# Tuning a nanobody against a bacterial STAS/SEC14 domain protein

The starting design is a nanobody (VHH) modelled against a bacterial STAS/SEC14 domain-containing protein.

Target: MKKDISKITILDNEFVAIWYYPDKKIVHHQFHKFLHGKVLREALSEGTKALQKYGAHKWLSDDRENSAIPKDDQEWSDTNWFPQTKAAGWKYWAIVQPESVIGQLNITRIARKRVEQGVITKFFSDPEEAMAWLEGQPDD

Starting nanobody: EVQLQASGGGLVQAGGSLRLSCAASRSISSDDIMGWYRQAPGKQRELVASILGEGFTLYPDSVKGRFAISRDNAENTVYLQMNSLKPEDTAVYYCNTLTGDLKLFWGQGTQVTVSS

This is the structural model for those sequences.
Amino acid sequence: MKKDISKITILDNEFVAIWYYPDKKIVHHQFHKFLHGKVLREALSEGTKALQKYGAHKWLSDDRENSAIPKDDQEWSDTNWFPQTKAAGWKYWAIVQPESVIGQLNITRIARKRVEQGVITKFFSDPEEAMAWLEGQPDD
Amino acid sequence: EVQLQASGGGLVQAGGSLRLSCAASRSISSDDIMGWYRQAPGKQRELVASILGEGFTLYPDSVKGRFAISRDNAENTVYLQMNSLKPEDTAVYYCNTLTGDLKLFWGQGTQVTVSS
Repeated sequence: MKKDISKITILDNEFVAIWYYPDKKIVHHQFHKFLHGKVLREALSEGTKALQKYGAHKWLSDDRENSAIPKDDQEWSDTNWFPQTKAAGWKYWAIVQPESVIGQLNITRIARKRVEQGVITKFFSDPEEAMAWLEGQPDD
Repeated sequence: EVQLQASGGGLVQAGGSLRLSCAASRSISSDDIMGWYRQAPGKQRELVASILGEGFTLYPDSVKGRFAISRDNAENTVYLQMNSLKPEDTAVYYCNTLTGDLKLFWGQGTQVTVSS
């Protein structure tokens, strides 16, 4: 039986906050600053665990403070993190775009990979619009 | 190193169309991302379109459905078709590329002015 809690904190540190919204079934991360390596991988893995734990399919990425991640983190994401996260039920991805030019352009490359792999993806400048779009998606 | 030349700006009435061109000094790789940005007076520069490969594109909601980015590999050129133009689209437009090794190159700007 799920409790009537509007927001559960999954992770909250200097670099990133991750929440789960039980009434919406959305995993939501917000980067506070650029992150890479162990900090990045731990954050992404905690989001994946939340998808699996709660049977959720929707992920809101607030990447406004992010940029292009190092190549070894990208390779880990593609070969390790994504297969596990897709298997955990990830279907819908709302992205609040990075503010930096390099981040904005590089997220195009990442998004193409996920779209080709079957993740339904949309970009936003406003996190409230991103949330509303995810709420409108099927809740399988 | 990539040199980019943007052209095609001008004065146009609201509701009209313009097509911007961005010619690259060398062949554009399938791993290169080409983008169009704009900057209005007193505002920050903003992304209006990006393209990867032959067809994966991104647009902000402010221009989606009105602007279309495309590329012509034979001409090493990227285009921005701008339709249903509004006075709010008035800005200097810049093209850029982010190469696969994460090097960013900018073209010179071209002025677009949309009169009411």

Numbering runs sequentially along each chain, without an antibody numbering scheme. All structures and binding changes here come from computer prediction, and none has been measured.

The nanobody sits mainly on the target's helical stretch from V101 to V115. Its CDR3 leucines L98 and L104, with framework residues Y37 and W106, cover the end carrying target V101, I102 and L105. Farther along, I33 in CDR1 and S50, L52 and F56 in CDR2 gather around target T108, R109 and R112. Each mutant is built on the current lead, initially this design, and compared with it.

## 1. L58I

Nanobody L58, in CDR2, packs against target T108 and the strand residue F123. With isoleucine there, predicted affinity is essentially unchanged, and the starting design remains the lead.

I58 keeps both partners, so moving the side chain's branch point seems to matter little. Nanobody D61 also no longer lies near the like-charged target E129, with no evident benefit.

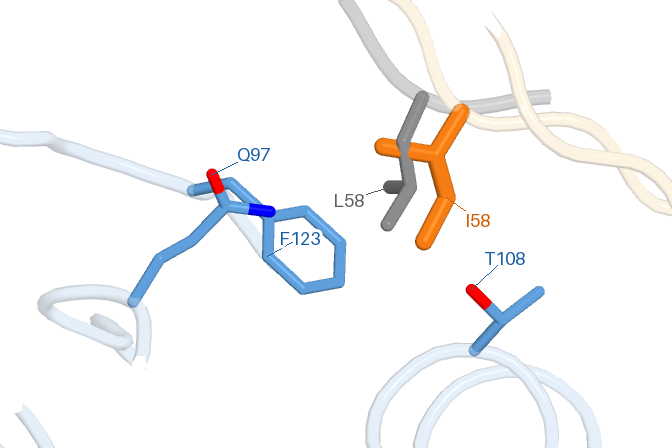
L58I near target Q97, T108 and F123, with the old side chain in gray, the new one in orange and target residues in blue. In every panel, a dashed line is a polar contact in that particular model; some don't hold up in repeat predictions, and the text doesn't count them.

## 2. T99W

T99 in CDR3 only grazes target R109. The calculation is indifferent to tryptophan here, so the mutation is dropped.

W99 also just brushes R109, while nanobody Y37 loses its packing on target L105. The large ring finds no new partner, which suggests this side chain points away from the interface.

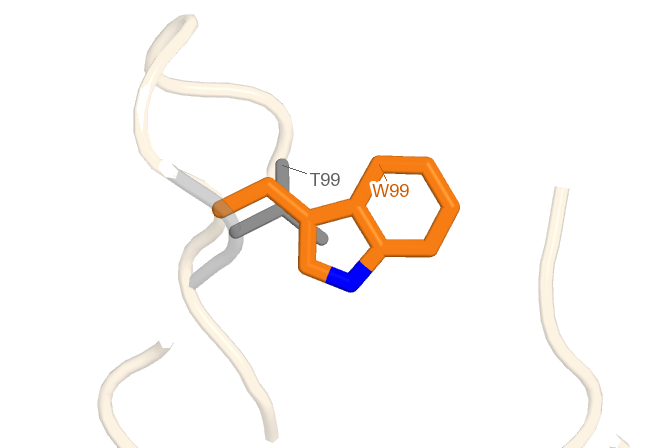
T99W, with no target residue close enough to be drawn.

## 3. L98T

Next door in CDR3, L98 rests against target I102, L105 and N106. Threonine is strongly disfavored by the calculation.

The mutant has no reliable docked arrangement, so its contacts cannot be read. A short, polar side chain probably fails to cover the hydrophobic patch that leucine buries.

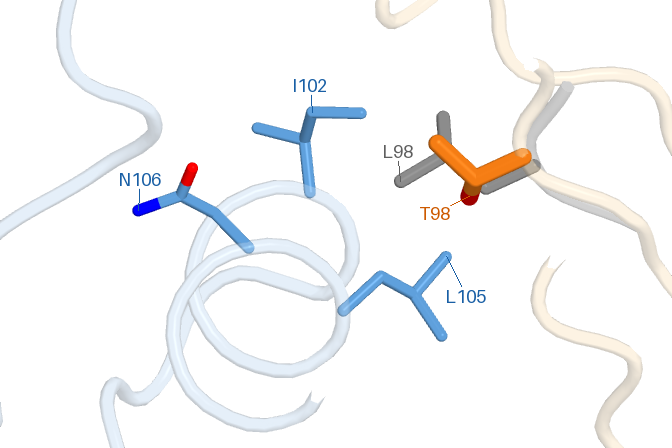
L98T beside target I102, L105 and N106.

## 4. N96H

N96, at the base of CDR3, makes only glancing contact with target V101 and L105. Predicted affinity decreases sharply with histidine.

H96 does pack on L105, but nanobody S50, L52 and F56 all lose their contact with target T108. The bulkier ring may shift the helix away from CDR2, making the local gain a poor trade.

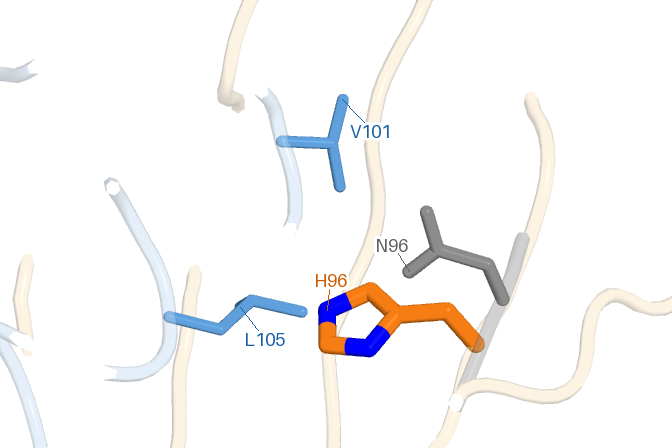
N96H beside target V101 and L105.

## 5. F56I

The ring of F56 in CDR2 lies across target T108, A111, R112 and V115. Swapping it for isoleucine is expected to hurt a great deal.

I56 reaches only R112 and V115. Elsewhere, nanobody I33 slips off target R109, Y37 leaves L105, and S50 loses its hydrogen bond to T108. The broad ring likely steadies the whole pose by spanning successive helical turns, which a smaller branched side chain cannot do.

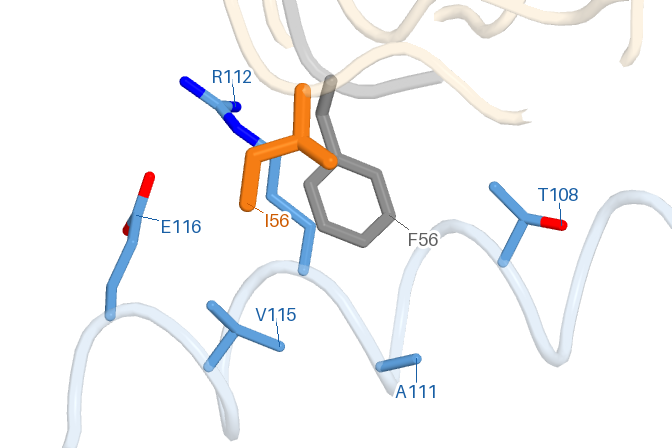
F56I with target T108, A111, R112, V115 and E116.

## 6. D31E

D31 in CDR1 makes a backbone hydrogen bond with target R109. Lengthening it to glutamate has no appreciable effect on predicted affinity, and aspartate stays.

E31 keeps the bond and the negative charge. A backbone interaction plausibly depends little on side-chain length.

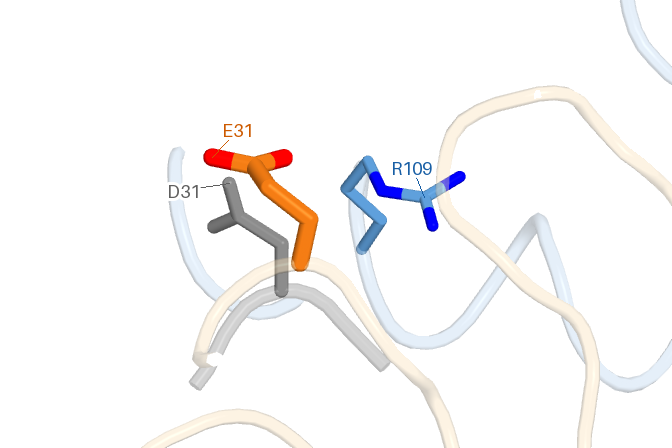
D31E beside target R109.

## 7. L52I

L52 in CDR2 nestles against target T108, R109 and R112. Predicted affinity increases with isoleucine, and this mutant becomes the current lead.

I52 touches the same residues, so the contacts alone don't explain the gain. Its beta-branched shape may fit better against the threonine and the nonpolar stems of the arginines, or stiffen the start of CDR2.

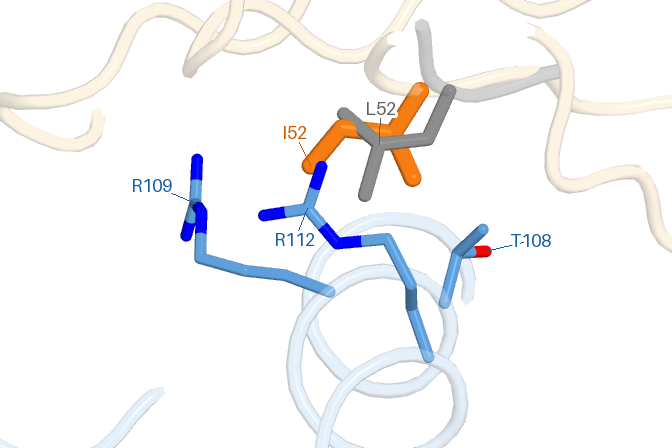
L52I against target T108, R109 and R112.

## 8. L104K

Nanobody L104 in CDR3 covers target V101 and I102. Lysine is expected to hurt badly.

No dependable pose emerges for the complex. The likely problem is that lysine brings a charge to a greasy surface, where it would have to shed water without a compensating partner.

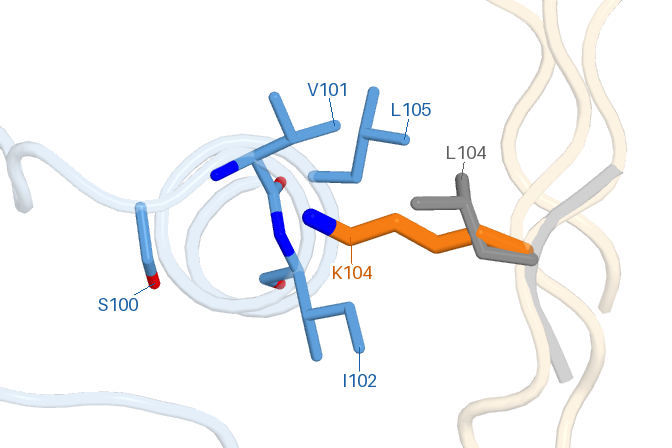
L104K laid onto the earlier design's pose, near target S100, V101, I102 and L105.

## 9. G35L

G35 in CDR1 has no side chain and is only just in contact with target L105. The calculation heavily disfavors leucine at this spot.

The model cannot place this mutant with confidence. Glycine probably leaves room for target L105, and an added side chain would compete for that space or crowd the nanobody's own residues.

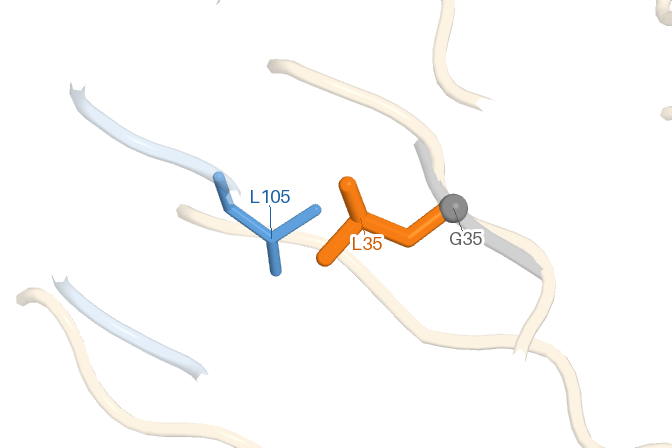
G35L laid onto the earlier design's pose, beside target L105.

## 10. T99L

In the current lead, T99 makes a backbone hydrogen bond with target R109. Leucine is expected neither to help nor to hurt, and threonine is kept.

L99 merely skims R109, and nanobody L47 comes away from target Q104. As with tryptophan, added hydrophobic bulk seems to have nothing to pack against here.

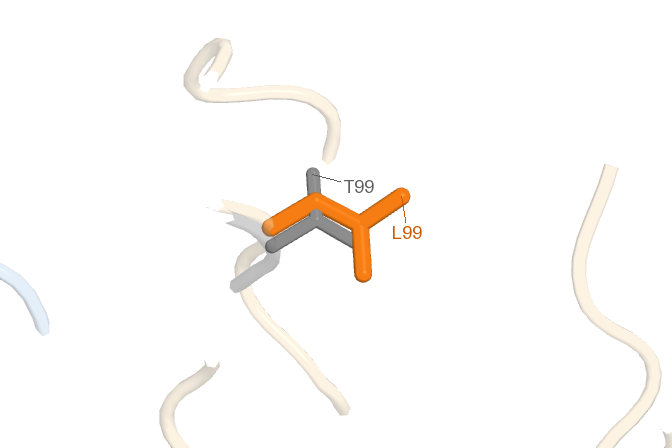
T99L, with no target residue near enough to appear.

## 11. N96D

This mutation puts aspartate in place of N96, which lightly touches target V101 and L105. The result is a steep decrease in predicted affinity.

The docking is too uncertain to give contacts. Aspartate is about the size of asparagine, so the likely culprit is a charge buried beside hydrophobic residues. Together with histidine, this suggests a site sensitive to both bulk and charge.

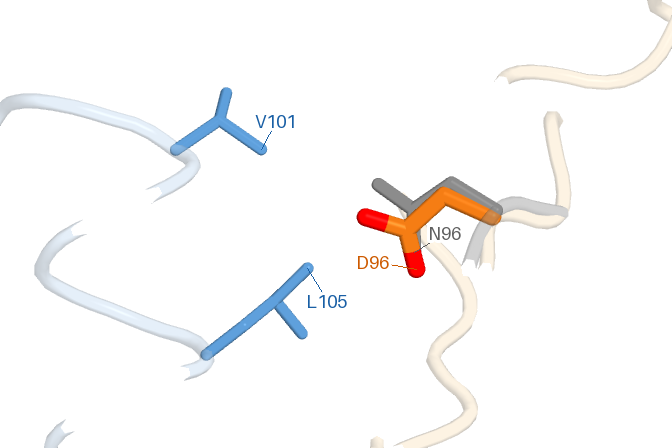
N96D laid onto the earlier design's pose, near target V101 and L105.

## 12. I33V

I33 in CDR1 packs on target L105 and R109 in the current lead. Trimming it to valine is favored by the calculation, so the lead now carries I33V/L52I.

V33 retains both partners and also reaches target T108, which I33 touched in the starting design. Removing a carbon may let the helix settle more comfortably beside nanobody I52.

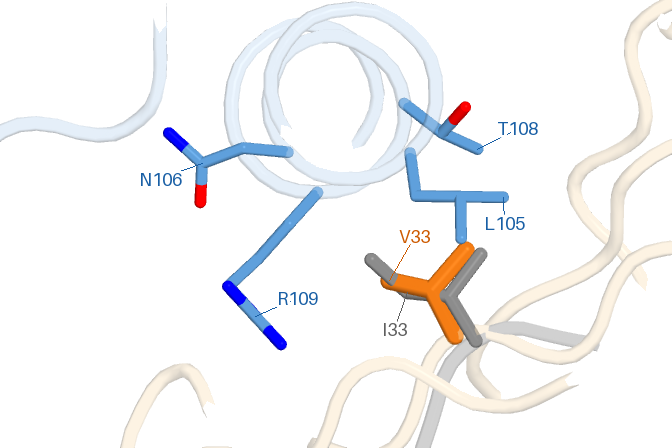
I33V with target L105, N106, T108 and R109.

## 13. L58W

L58 still lies against target T108 and F123. Predicted affinity holds about level with tryptophan, leaving the lead as it is.

W58 keeps F123 but trades T108 for target Q97, on a strand. There appears to be room for a large ring, with the new contact perhaps just offsetting the old one.

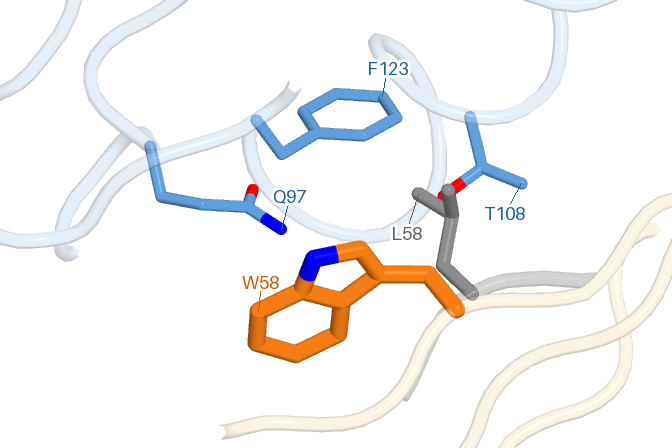
L58W near target Q97, T108 and F123.

## 14. S50Y

S50 in CDR2 hydrogen-bonds to target T108. Tyrosine in its place is expected to hurt substantially.

Y50 hydrogen-bonds to target Q104 instead and packs on Q104, L105 and T108. Meanwhile, nanobody I52 loses target T108, and L98 loses I102. The ring probably acts as a wedge, making its own contacts at the expense of well-seated neighbors.

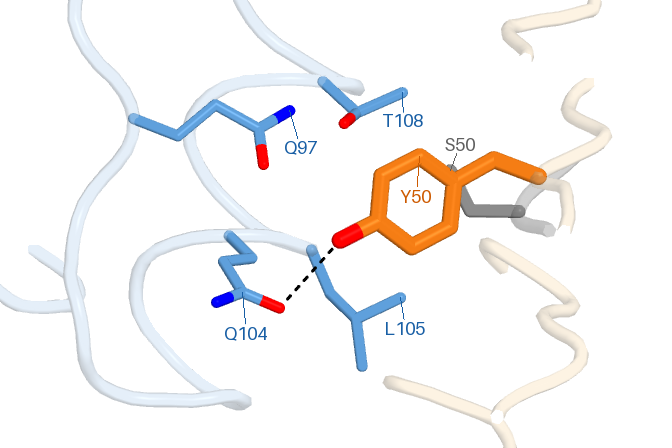
S50Y with target Q97, Q104, L105 and T108.

## 15. L58F

Here phenylalanine replaces L58, the neighbor of target T108 and F123. The calculation shows no real preference, so leucine stays.

Like tryptophan, F58 packs on Q97 and F123 and gives up T108. Every hydrophobic residue tried here fares similarly, which points to a forgiving edge of the interface.

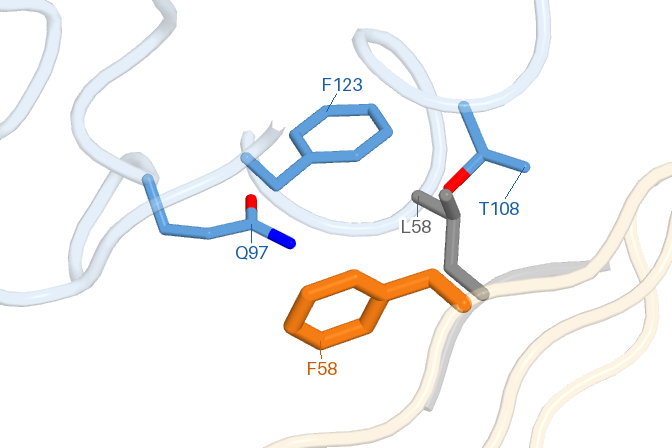
L58F near target Q97, T108 and F123.

## What this target wants from a binder

The best design is I33V/L52I, with a confidently modelled interface and a large increase in predicted affinity over the start.

Final nanobody: EVQLQASGGGLVQAGGSLRLSCAASRSISSDDVMGWYRQAPGKQRELVASIIGEGFTLYPDSVKGRFAISRDNAENTVYLQMNSLKPEDTAVYYCNTLTGDLKLFWGQGTQVTVSS

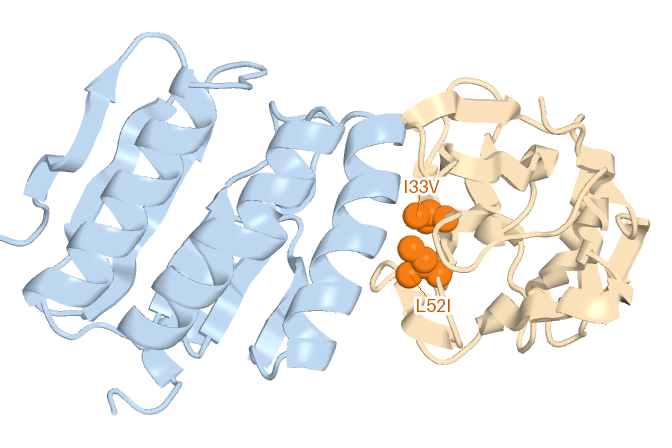
The final complex, with the target in pale blue, the nanobody in pale orange and the side chains changed from the start as orange spheres.

The predictions favor close hydrophobic cover along the target helix. Nanobody L98 and L104 shield the patch around target V101, I102 and L105, while the aromatic F56 spans T108 to V115. Between them, compact beta-branched residues are preferred: valine at 33 and isoleucine at 52.

Polar contacts complete the modelled fit. Nanobody S50 hydrogen-bonds to target T108, and Y37 to Q104. Target R109 forms a salt bridge with D31 and hydrogen bonds with the backbone at 31, 98 and 99, while R112 bonds to the backbone of S30. Nanobody positions 31, 58 and 99 tolerate the substitutions tried but gain nothing from them.

The calculations argue against adding bulk at nanobody G35, S50 or N96, placing charge at 96 or 104, and shrinking L98 or F56. Small residues with little direct contact can matter as much as the large anchors, probably because they leave the helix room to sit.